The starting design was a nanobody of 125 residues, aimed at a nucleotidyl transferase AbiEii/AbiGii toxin family protein from Schleiferilactobacillus harbinensis, of which the sequence used may be a single domain. Proteins of this family are best known from bacterial toxin-antitoxin systems. Everything below, the structures as well as the outcomes, was computed, and none of it has been checked at the bench.

Target sequence: MQFRTFPQEQIIADKAVTLLQREEANTRAKDSYDLYALTTMEQKDWDWPSLRTAFAKTARKKGLPLPTLTELSDVLVRLKNSNALQSNWVRYQKEHEFARGIDYETVMGTIGDLLQRLINIGN

Starting nanobody: QVQLVESGGGSVQAGGSLRLSCAASGNILSFNAVGWFRQGPGKEREGVASIRIIIQSTYYTDSVKGRFTISQDNAKNTIYLQMNSLKPEDTAMYFCAGLSSYTSDISSVDSYEYWGRGTQVTVSS

Folding the sequences together gives this model.
Amino acid sequence: MQFRTFPQEQIIADKAVTLLQREEANTRAKDSYDLYALTTMEQKDWDWPSLRTAFAKTARKKGLPLPTLTELSDVLVRLKNSNALQSNWVRYQKEHEFARGIDYETVMGTIGDLLQRLINIGN
Amino acid sequence: QVQLVESGGGSVQAGGSLRLSCAASGNILSFNAVGWFRQGPGKEREGVASIRIIIQSTYYTDSVKGRFTISQDNAKNTIYLQMNSLKPEDTAMYFCAGLSSYTSDISSVDSYEYWGRGTQVTVSS
């Protein structure tokens, strides 16, 4: 059997950049769940320097300028308040028992905390 | 060092309204969360309402839900607590607190690092 496992930091970086690039128009409920699950299931300390490096490198490779905290806040508030994404989340919960009991606001709050920490270097 | 300064406390009759303000000396966007806490006479300090600064998601303790609203004005570097339908049991010293580090629990007093001096709210029968 041949199996290659990407480091968890690179997986989180890939999904975080994808979420920021797609915003409301293309954000899938599965991608939001994956970020939530990866960050909540791992209760151990992440290697934050590696994660920030992976995030910055991935963003540069995909042509996403690193957002300011103000720009990040604007994007995330729009995503949290999106009726379309809230409806997609409710539909995802109906289709997937493991997502039931995790409301959309909790998912978006967790993602917001992750992204803020990825961008807020020097604190 | 970041400082938090509360204002807007005072005395009102039951059923009245007050709006508390928490002005930050530093950039409010550097916080992970800001919360309002209160301590009544002879009681432990308890969480009232909190907001995650970047995503602006909110938390309320059950006893204030529907009556109190926390909000954020980034341009003014200020967090507000609108308190409506006030009751005598809301009488307390109200504190603004800030949390700069990541945490999953923004409702707990123990998570918060920066504290204002407090503003007194008194609700008479």

Residues are numbered sequentially along each chain, not by an antibody scheme. The nanobody sat across two helical stretches of the target, L69 to K80 and E105 to R117, and reached the loop that holds N120 and N123. Its second binding loop lay at the centre. There, the binder's I54 nestled among the target's L69, L72, S73 and Q116, while I55 filled a pocket lined by L76, K80, M108 and G109. Next to them, R52 paired its positive charge with the target's D113, and Q56 rested on V77. From the first loop, L29 sat against T70, and the backbone of F31 hydrogen-bonded to Q116. From the third, Y102 lay on R117.

The first mutant carried L29S. With this substitution, the affinity of the binder for the target was predicted to fall sharply, so the starting design stayed the running best. L29 had rested on the target's T70, at the edge of the oily patch around L69. S29 could not be placed reliably in the model. Serine is smaller and more polar than leucine, which probably suited this greasy edge poorly.

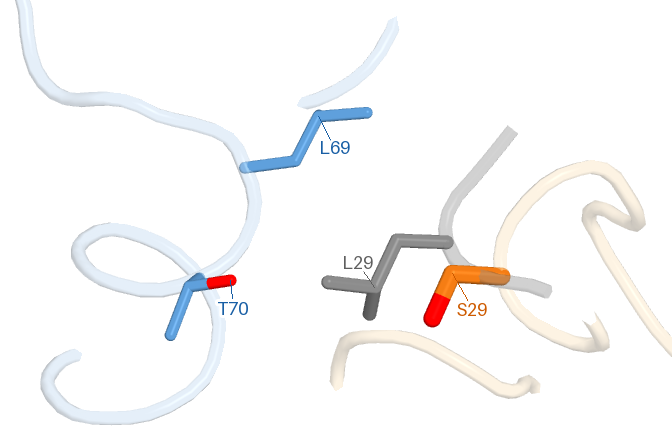
Close-up of L29S, with the old side chain in gray, the new one in orange and the target's L69 and T70 in blue. Only one of the repeated predictions is pictured each time, with dashes for its possible hydrogen bonds; the text counts only contacts that most of the models share.

The next mutant carried S57N, in the second loop. There was reason to expect that S57N made binding to the target stronger, and it became the running best. S57 had made only slight contact with the target's K80, E105 and G109. N57 hydrogen-bonded to K80 and to the backbone of E105, and also lay against E105. The longer, polar amide probably reached partners that serine was too short to engage. The backbones of I55 and Q56 gained hydrogen bonds to K80 as well.

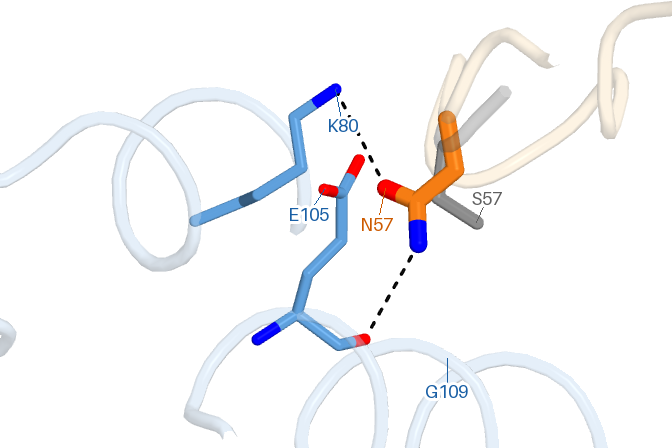
Close-up of S57N beside the target's K80, E105 and G109.

Y102D followed, in the third loop. Following Y102D, the target was predicted to be bound far worse than by the running best, which therefore kept its tyrosine. Y102 had lain across the target's Q116 and R117, whereas D102 had no dependable position. An acid might have been expected to pair with the positive R117, but the model showed no such pairing. The loss of the broad aromatic ring is the likelier reason for the drop.

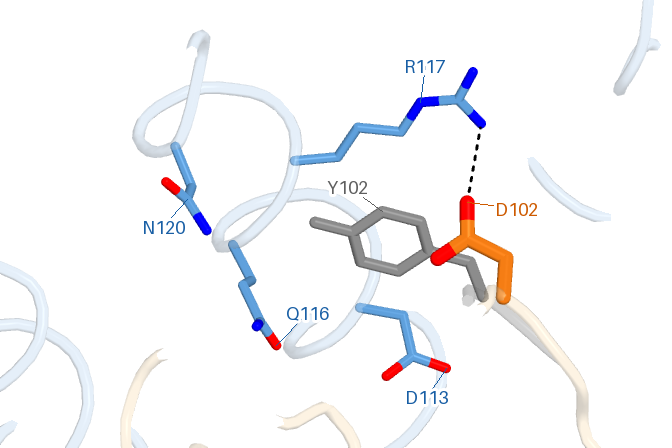
Close-up of Y102D near the target's D113, Q116, R117 and N120.

Another mutant took N32K, in the first loop. With N32K, the affinity of the binder for the target was predicted to rise, and K32 was carried forward. The position itself changed little: N32 had brushed Q116, and K32 touched Q116 and D113 only lightly. A positive charge near the acidic D113 may have helped. Elsewhere, the backbone of L29 now hydrogen-bonded to Q116, and Y102 hydrogen-bonded to N120, though the contacts do not show how the lysine would have brought this about.

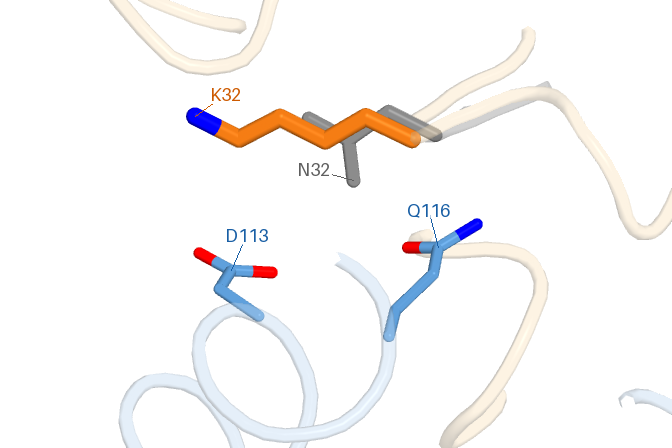
Close-up of N32K by the target's D113 and Q116.

K32T+R52N+I54L changed three residues at once. There was reason to expect that the trio made binding to the target much weaker, and the running best was kept. In it, R52 held its salt bridge with D113, and I54 sat among L69, L72, S73 and Q116, with its backbone hydrogen-bonded to S73. None of the three new side chains was placed with any certainty. Asparagine has no charge to offer D113, which may have contributed, but the trio does not show which substitution did the harm.

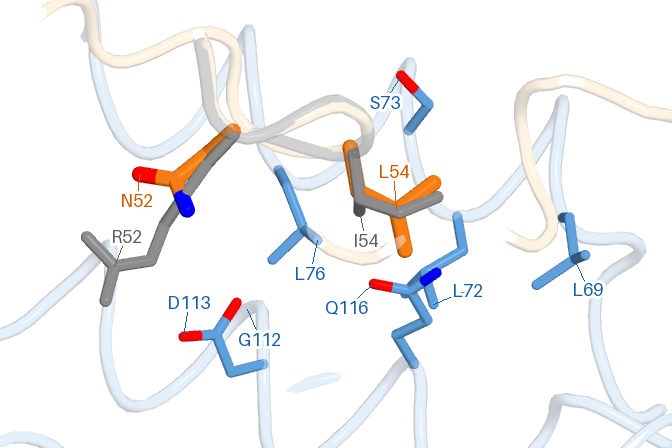
Close-up of I54L and R52N, with the target's L69, L72, S73, L76, G112, D113 and Q116.

The next mutant combined L29F+F31P+I55L. Following these substitutions, the target was predicted to be bound far worse than by the running best, which went forward unchanged. Before, L29 had covered L69 and T70, the backbone of F31 had hydrogen-bonded to Q116, and I55 had filled its pocket by L76, K80 and M108. Afterwards, no position could be trusted for any of the three. Proline stiffens a backbone and cannot donate a hydrogen bond from it, a possible cost at position 31, but the blame cannot be divided.

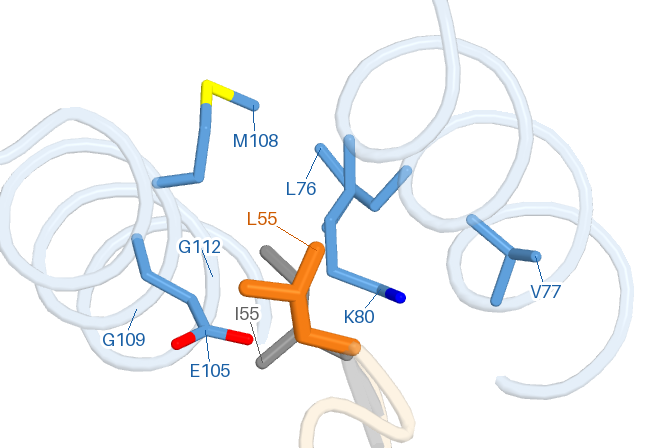
Close-up of I55L facing the target's L76, V77, K80, E105, M108, G109 and G112.

I55L was then made alone. With I55L, the affinity of the binder for the target was predicted to fall sharply, and isoleucine stayed. L55 still touched L76 and K80 and kept its backbone hydrogen bond to K80, but it met G109 in place of M108. Nearby, R52 no longer lay against D113, I54 lost L69, and the backbone of Q56 let go of K80, while N57 gained a hydrogen bond to E105. Leucine is as large and oily as isoleucine but branches differently, so shape probably mattered here. Even so, the contacts only partly account for so large a drop.

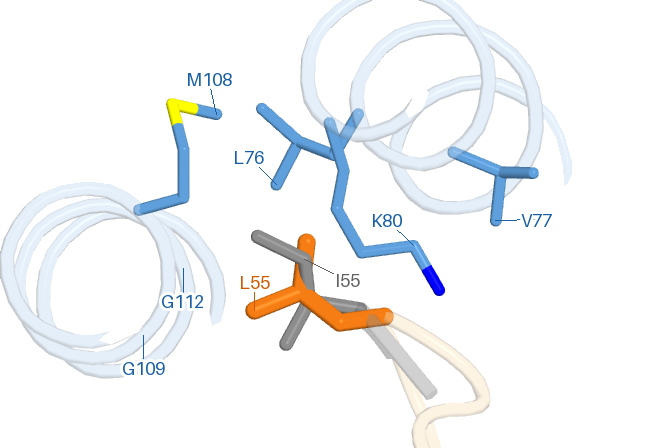
Close-up of I55L against the target's L76, V77, K80, M108, G109 and G112.

L29G returned to the first loop. There was reason to expect that L29G made binding to the target much weaker, and L29 was retained. The backbone at position 29 still hydrogen-bonded to Q116, but the packing on L69 and T70 was gone. I54 also lost S73, and Y102 lost its hydrogen bond to N120. N27 and S30 of the binder moved onto the target's G122 instead. As glycine has no side chain, the missing oily bulk is the simplest explanation.

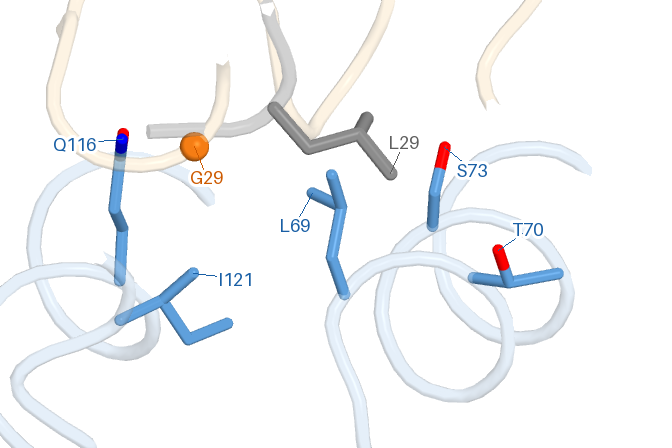
Close-up of L29G, with the target's L69, T70, S73, Q116 and I121.

K32R+I54Q+Y102N came next. Following these substitutions, the target was predicted to be bound far worse than by the running best, so none was adopted. I54 had sat among L69, L72, S73 and Q116, and Y102 had lain on Q116, R117 and N123 with a hydrogen bond to N120. All three replacements were left without a reliable position. Polar glutamine was probably a poor match for the leucines around position 54, though its share of the loss cannot be separated out.

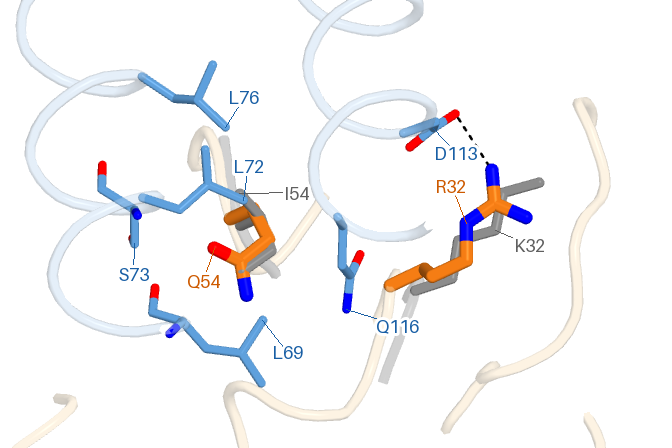
Close-up of I54Q and K32R, with the target's L69, L72, S73, L76, D113 and Q116.

R52T+I54T+Y102Q altered three main contact residues together. With these substitutions, the affinity of the binder for the target was predicted to fall sharply, and the running best did not change. It had the salt bridge from R52 to D113, I54 in its oily niche and Y102 on Q116, R117 and N123. The model gave no trustworthy position for any of the new residues. Threonine at 52 carries no charge to answer D113, a likely part of the loss, but only a part.

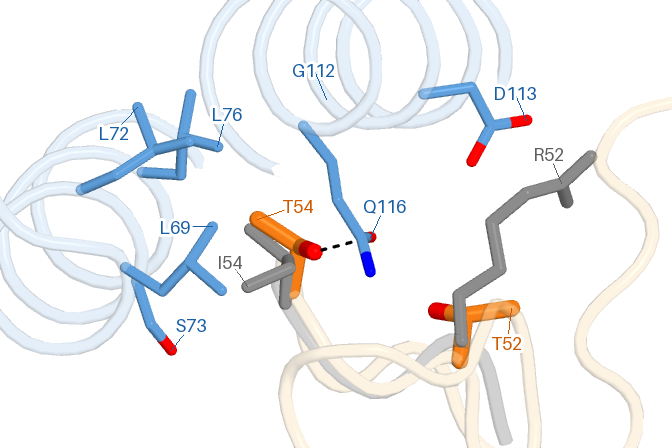
Close-up of I54T and R52T near the target's L69, L72, S73, L76, G112, D113 and Q116.

The mutant after that held S30A+F31L+Y102S. There was reason to expect that the trio made binding to the target weaker, and it was set aside. A30 lost the backbone hydrogen bond that S30 had made to N120, while L31 kept its own to Q116. S102 had no lasting contact with the target, where Y102 had covered Q116, R117 and N123. R52 also came away from D113. Serine is too small to replace a tyrosine ring, which may explain much of the drop, although the three were not tested apart.

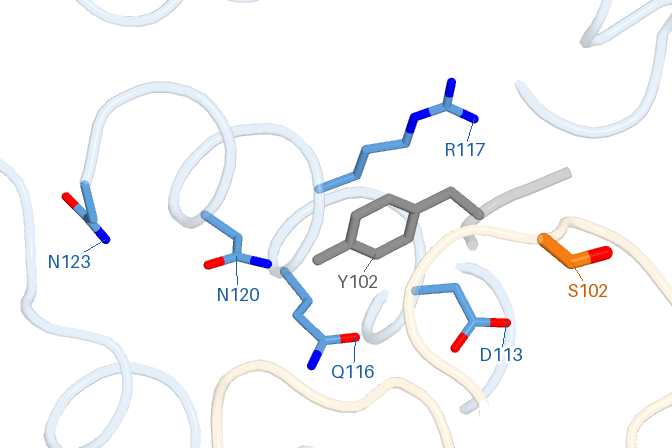
Close-up of Y102S by the target's D113, Q116, R117, N120 and N123.

N57Q+S100Y+Y102H touched the second and third loops. Following these substitutions, the target was predicted to be bound better than by the running best, and all three were carried forward. Q57 gave up the hydrogen bond to K80 but kept E105. Y100 lay on N123, which S100 had scarcely met. H102 stayed on R117 and N123 but lost Q116 and the hydrogen bond to N120. I54 gained L76 and G112, while the backbone of I55 released K80. The added ring at 100 may have helped, but the credit belongs to the set.

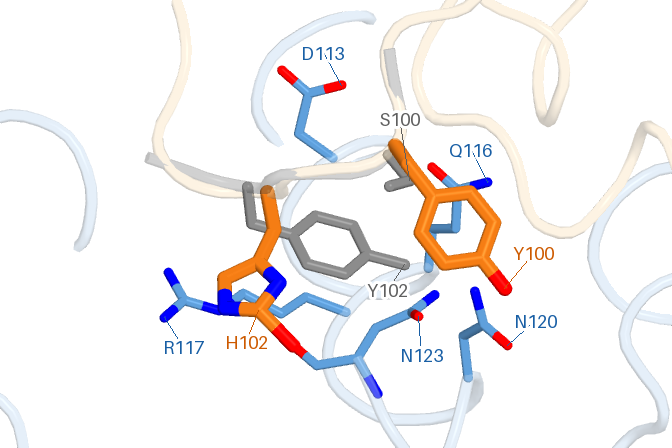
Close-up of Y102H and S100Y, with the target's D113, Q116, R117, N120 and N123.

Q56F+H102F+T103G built on that design. With these substitutions, the affinity of the binder for the target was predicted to fall, so the running best kept Q56, H102 and T103. F56 still rested on V77 and added a backbone hydrogen bond to K80. F102 left R117 and N123 for T39, W46, W48, D113 and L114, and G103 made no stable contact. Phenylalanine is oilier than histidine, which may have drawn it towards the tryptophans. New contacts did not mean better predicted binding.

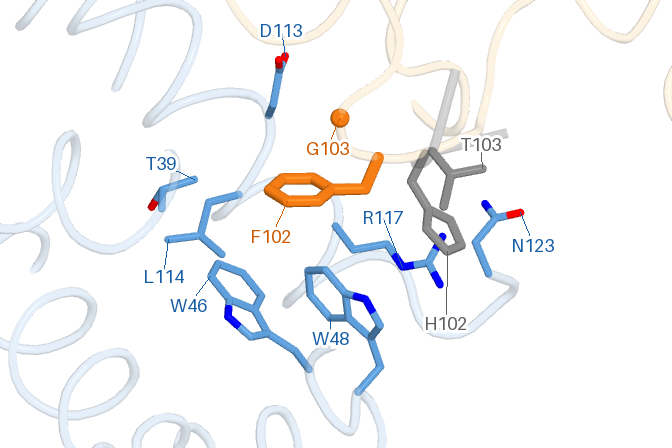
Close-up of H102F and T103G, with the target's T39, W46, W48, D113, L114, R117 and N123.

Q57D was made alone. There was reason to expect that Q57D made binding to the target weaker, and Q57 stayed. D57 formed a salt bridge with K80 but lost both the packing on E105 and the hydrogen bond to its backbone. R52 came off D113, and I54 lost L76 and G112. Aspartate and E105 are both negative, so repulsion probably offset the gain at K80.

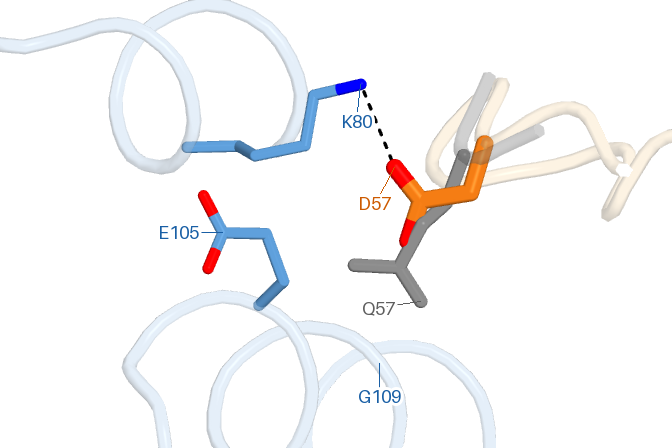
Close-up of Q57D between the target's K80, E105 and G109.

S30Y+K32L+H102D changed the first and third loops. Following these substitutions, the target was predicted to be bound far worse than by the running best, which was left as it stood. Y30 lay on L69 and N120 but lost the backbone hydrogen bond to N120, and L32 packed on Q116. D102 held no steady contact, where H102 had covered R117 and N123, though T103 moved onto D113. Losing the ring at 102 is a likely factor, but the trio leaves each share unknown.

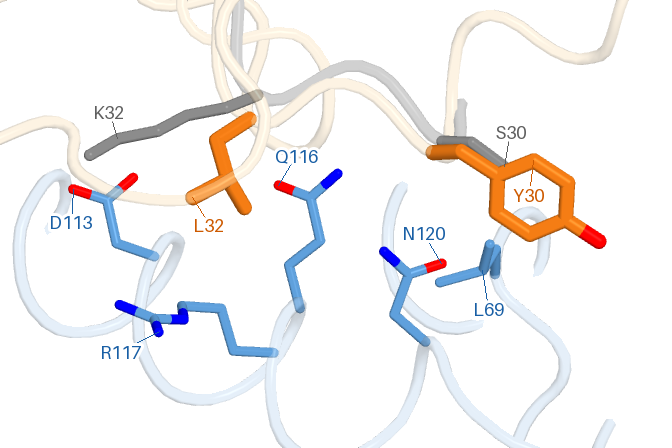
Close-up of S30Y and K32L by the target's L69, D113, Q116, R117 and N120.

The best design overall was therefore the one that carried N32K, S57Q, S100Y and Y102H relative to the start. It was predicted to bind far better than the starting design, with a confidently modelled interface.

Best design: QVQLVESGGGSVQAGGSLRLSCAASGNILSFKAVGWFRQGPGKEREGVASIRIIIQQTYYTDSVKGRFTISQDNAKNTIYLQMNSLKPEDTAMYFCAGLYSHTSDISSVDSYEYWGRGTQVTVSS

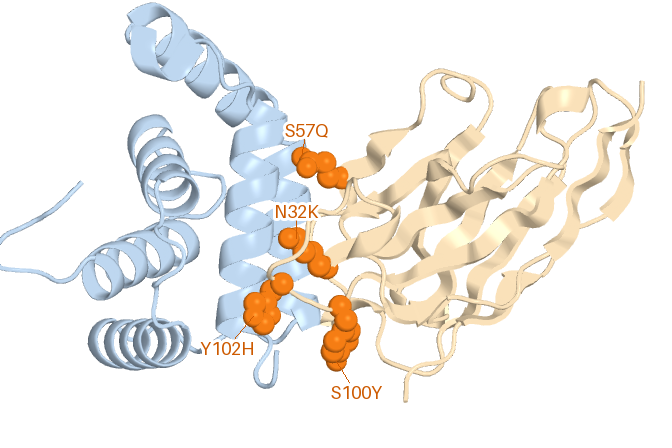
The whole final complex, with the target in pale blue, the binder in pale orange and the side chains that differ from the start as orange spheres.

For this target, the predictions favor a binder whose second loop fills the groove between the two helical stretches. Position 55 wants isoleucine, since even leucine alone was predicted to cost a great deal. Position 54 faces leucines and suits an oily isoleucine, and position 52 suits an arginine opposite D113; both were replaced only in groups, so the case for them is less direct. Position 57 wants an uncharged, polar side chain that can reach E105. Asparagine improved on serine, glutamine came in with a better set, and aspartate was worse.

In the first loop, position 29 needs leucine's oily bulk against L69 and T70, as both serine and glycine failed badly in the predictions. Lysine at 32 was favored over asparagine, although its contacts were slight. In the third loop, position 102 appears to want a ring that stays over R117 and N123. Tyrosine and histidine both served, aspartate alone did not, and phenylalanine, in a losing set, turned elsewhere. Tyrosine at 100 is promising but was never tested alone. The things to avoid are small or polar residues at 29, an acid at 57 or 102, and any change of shape at 55.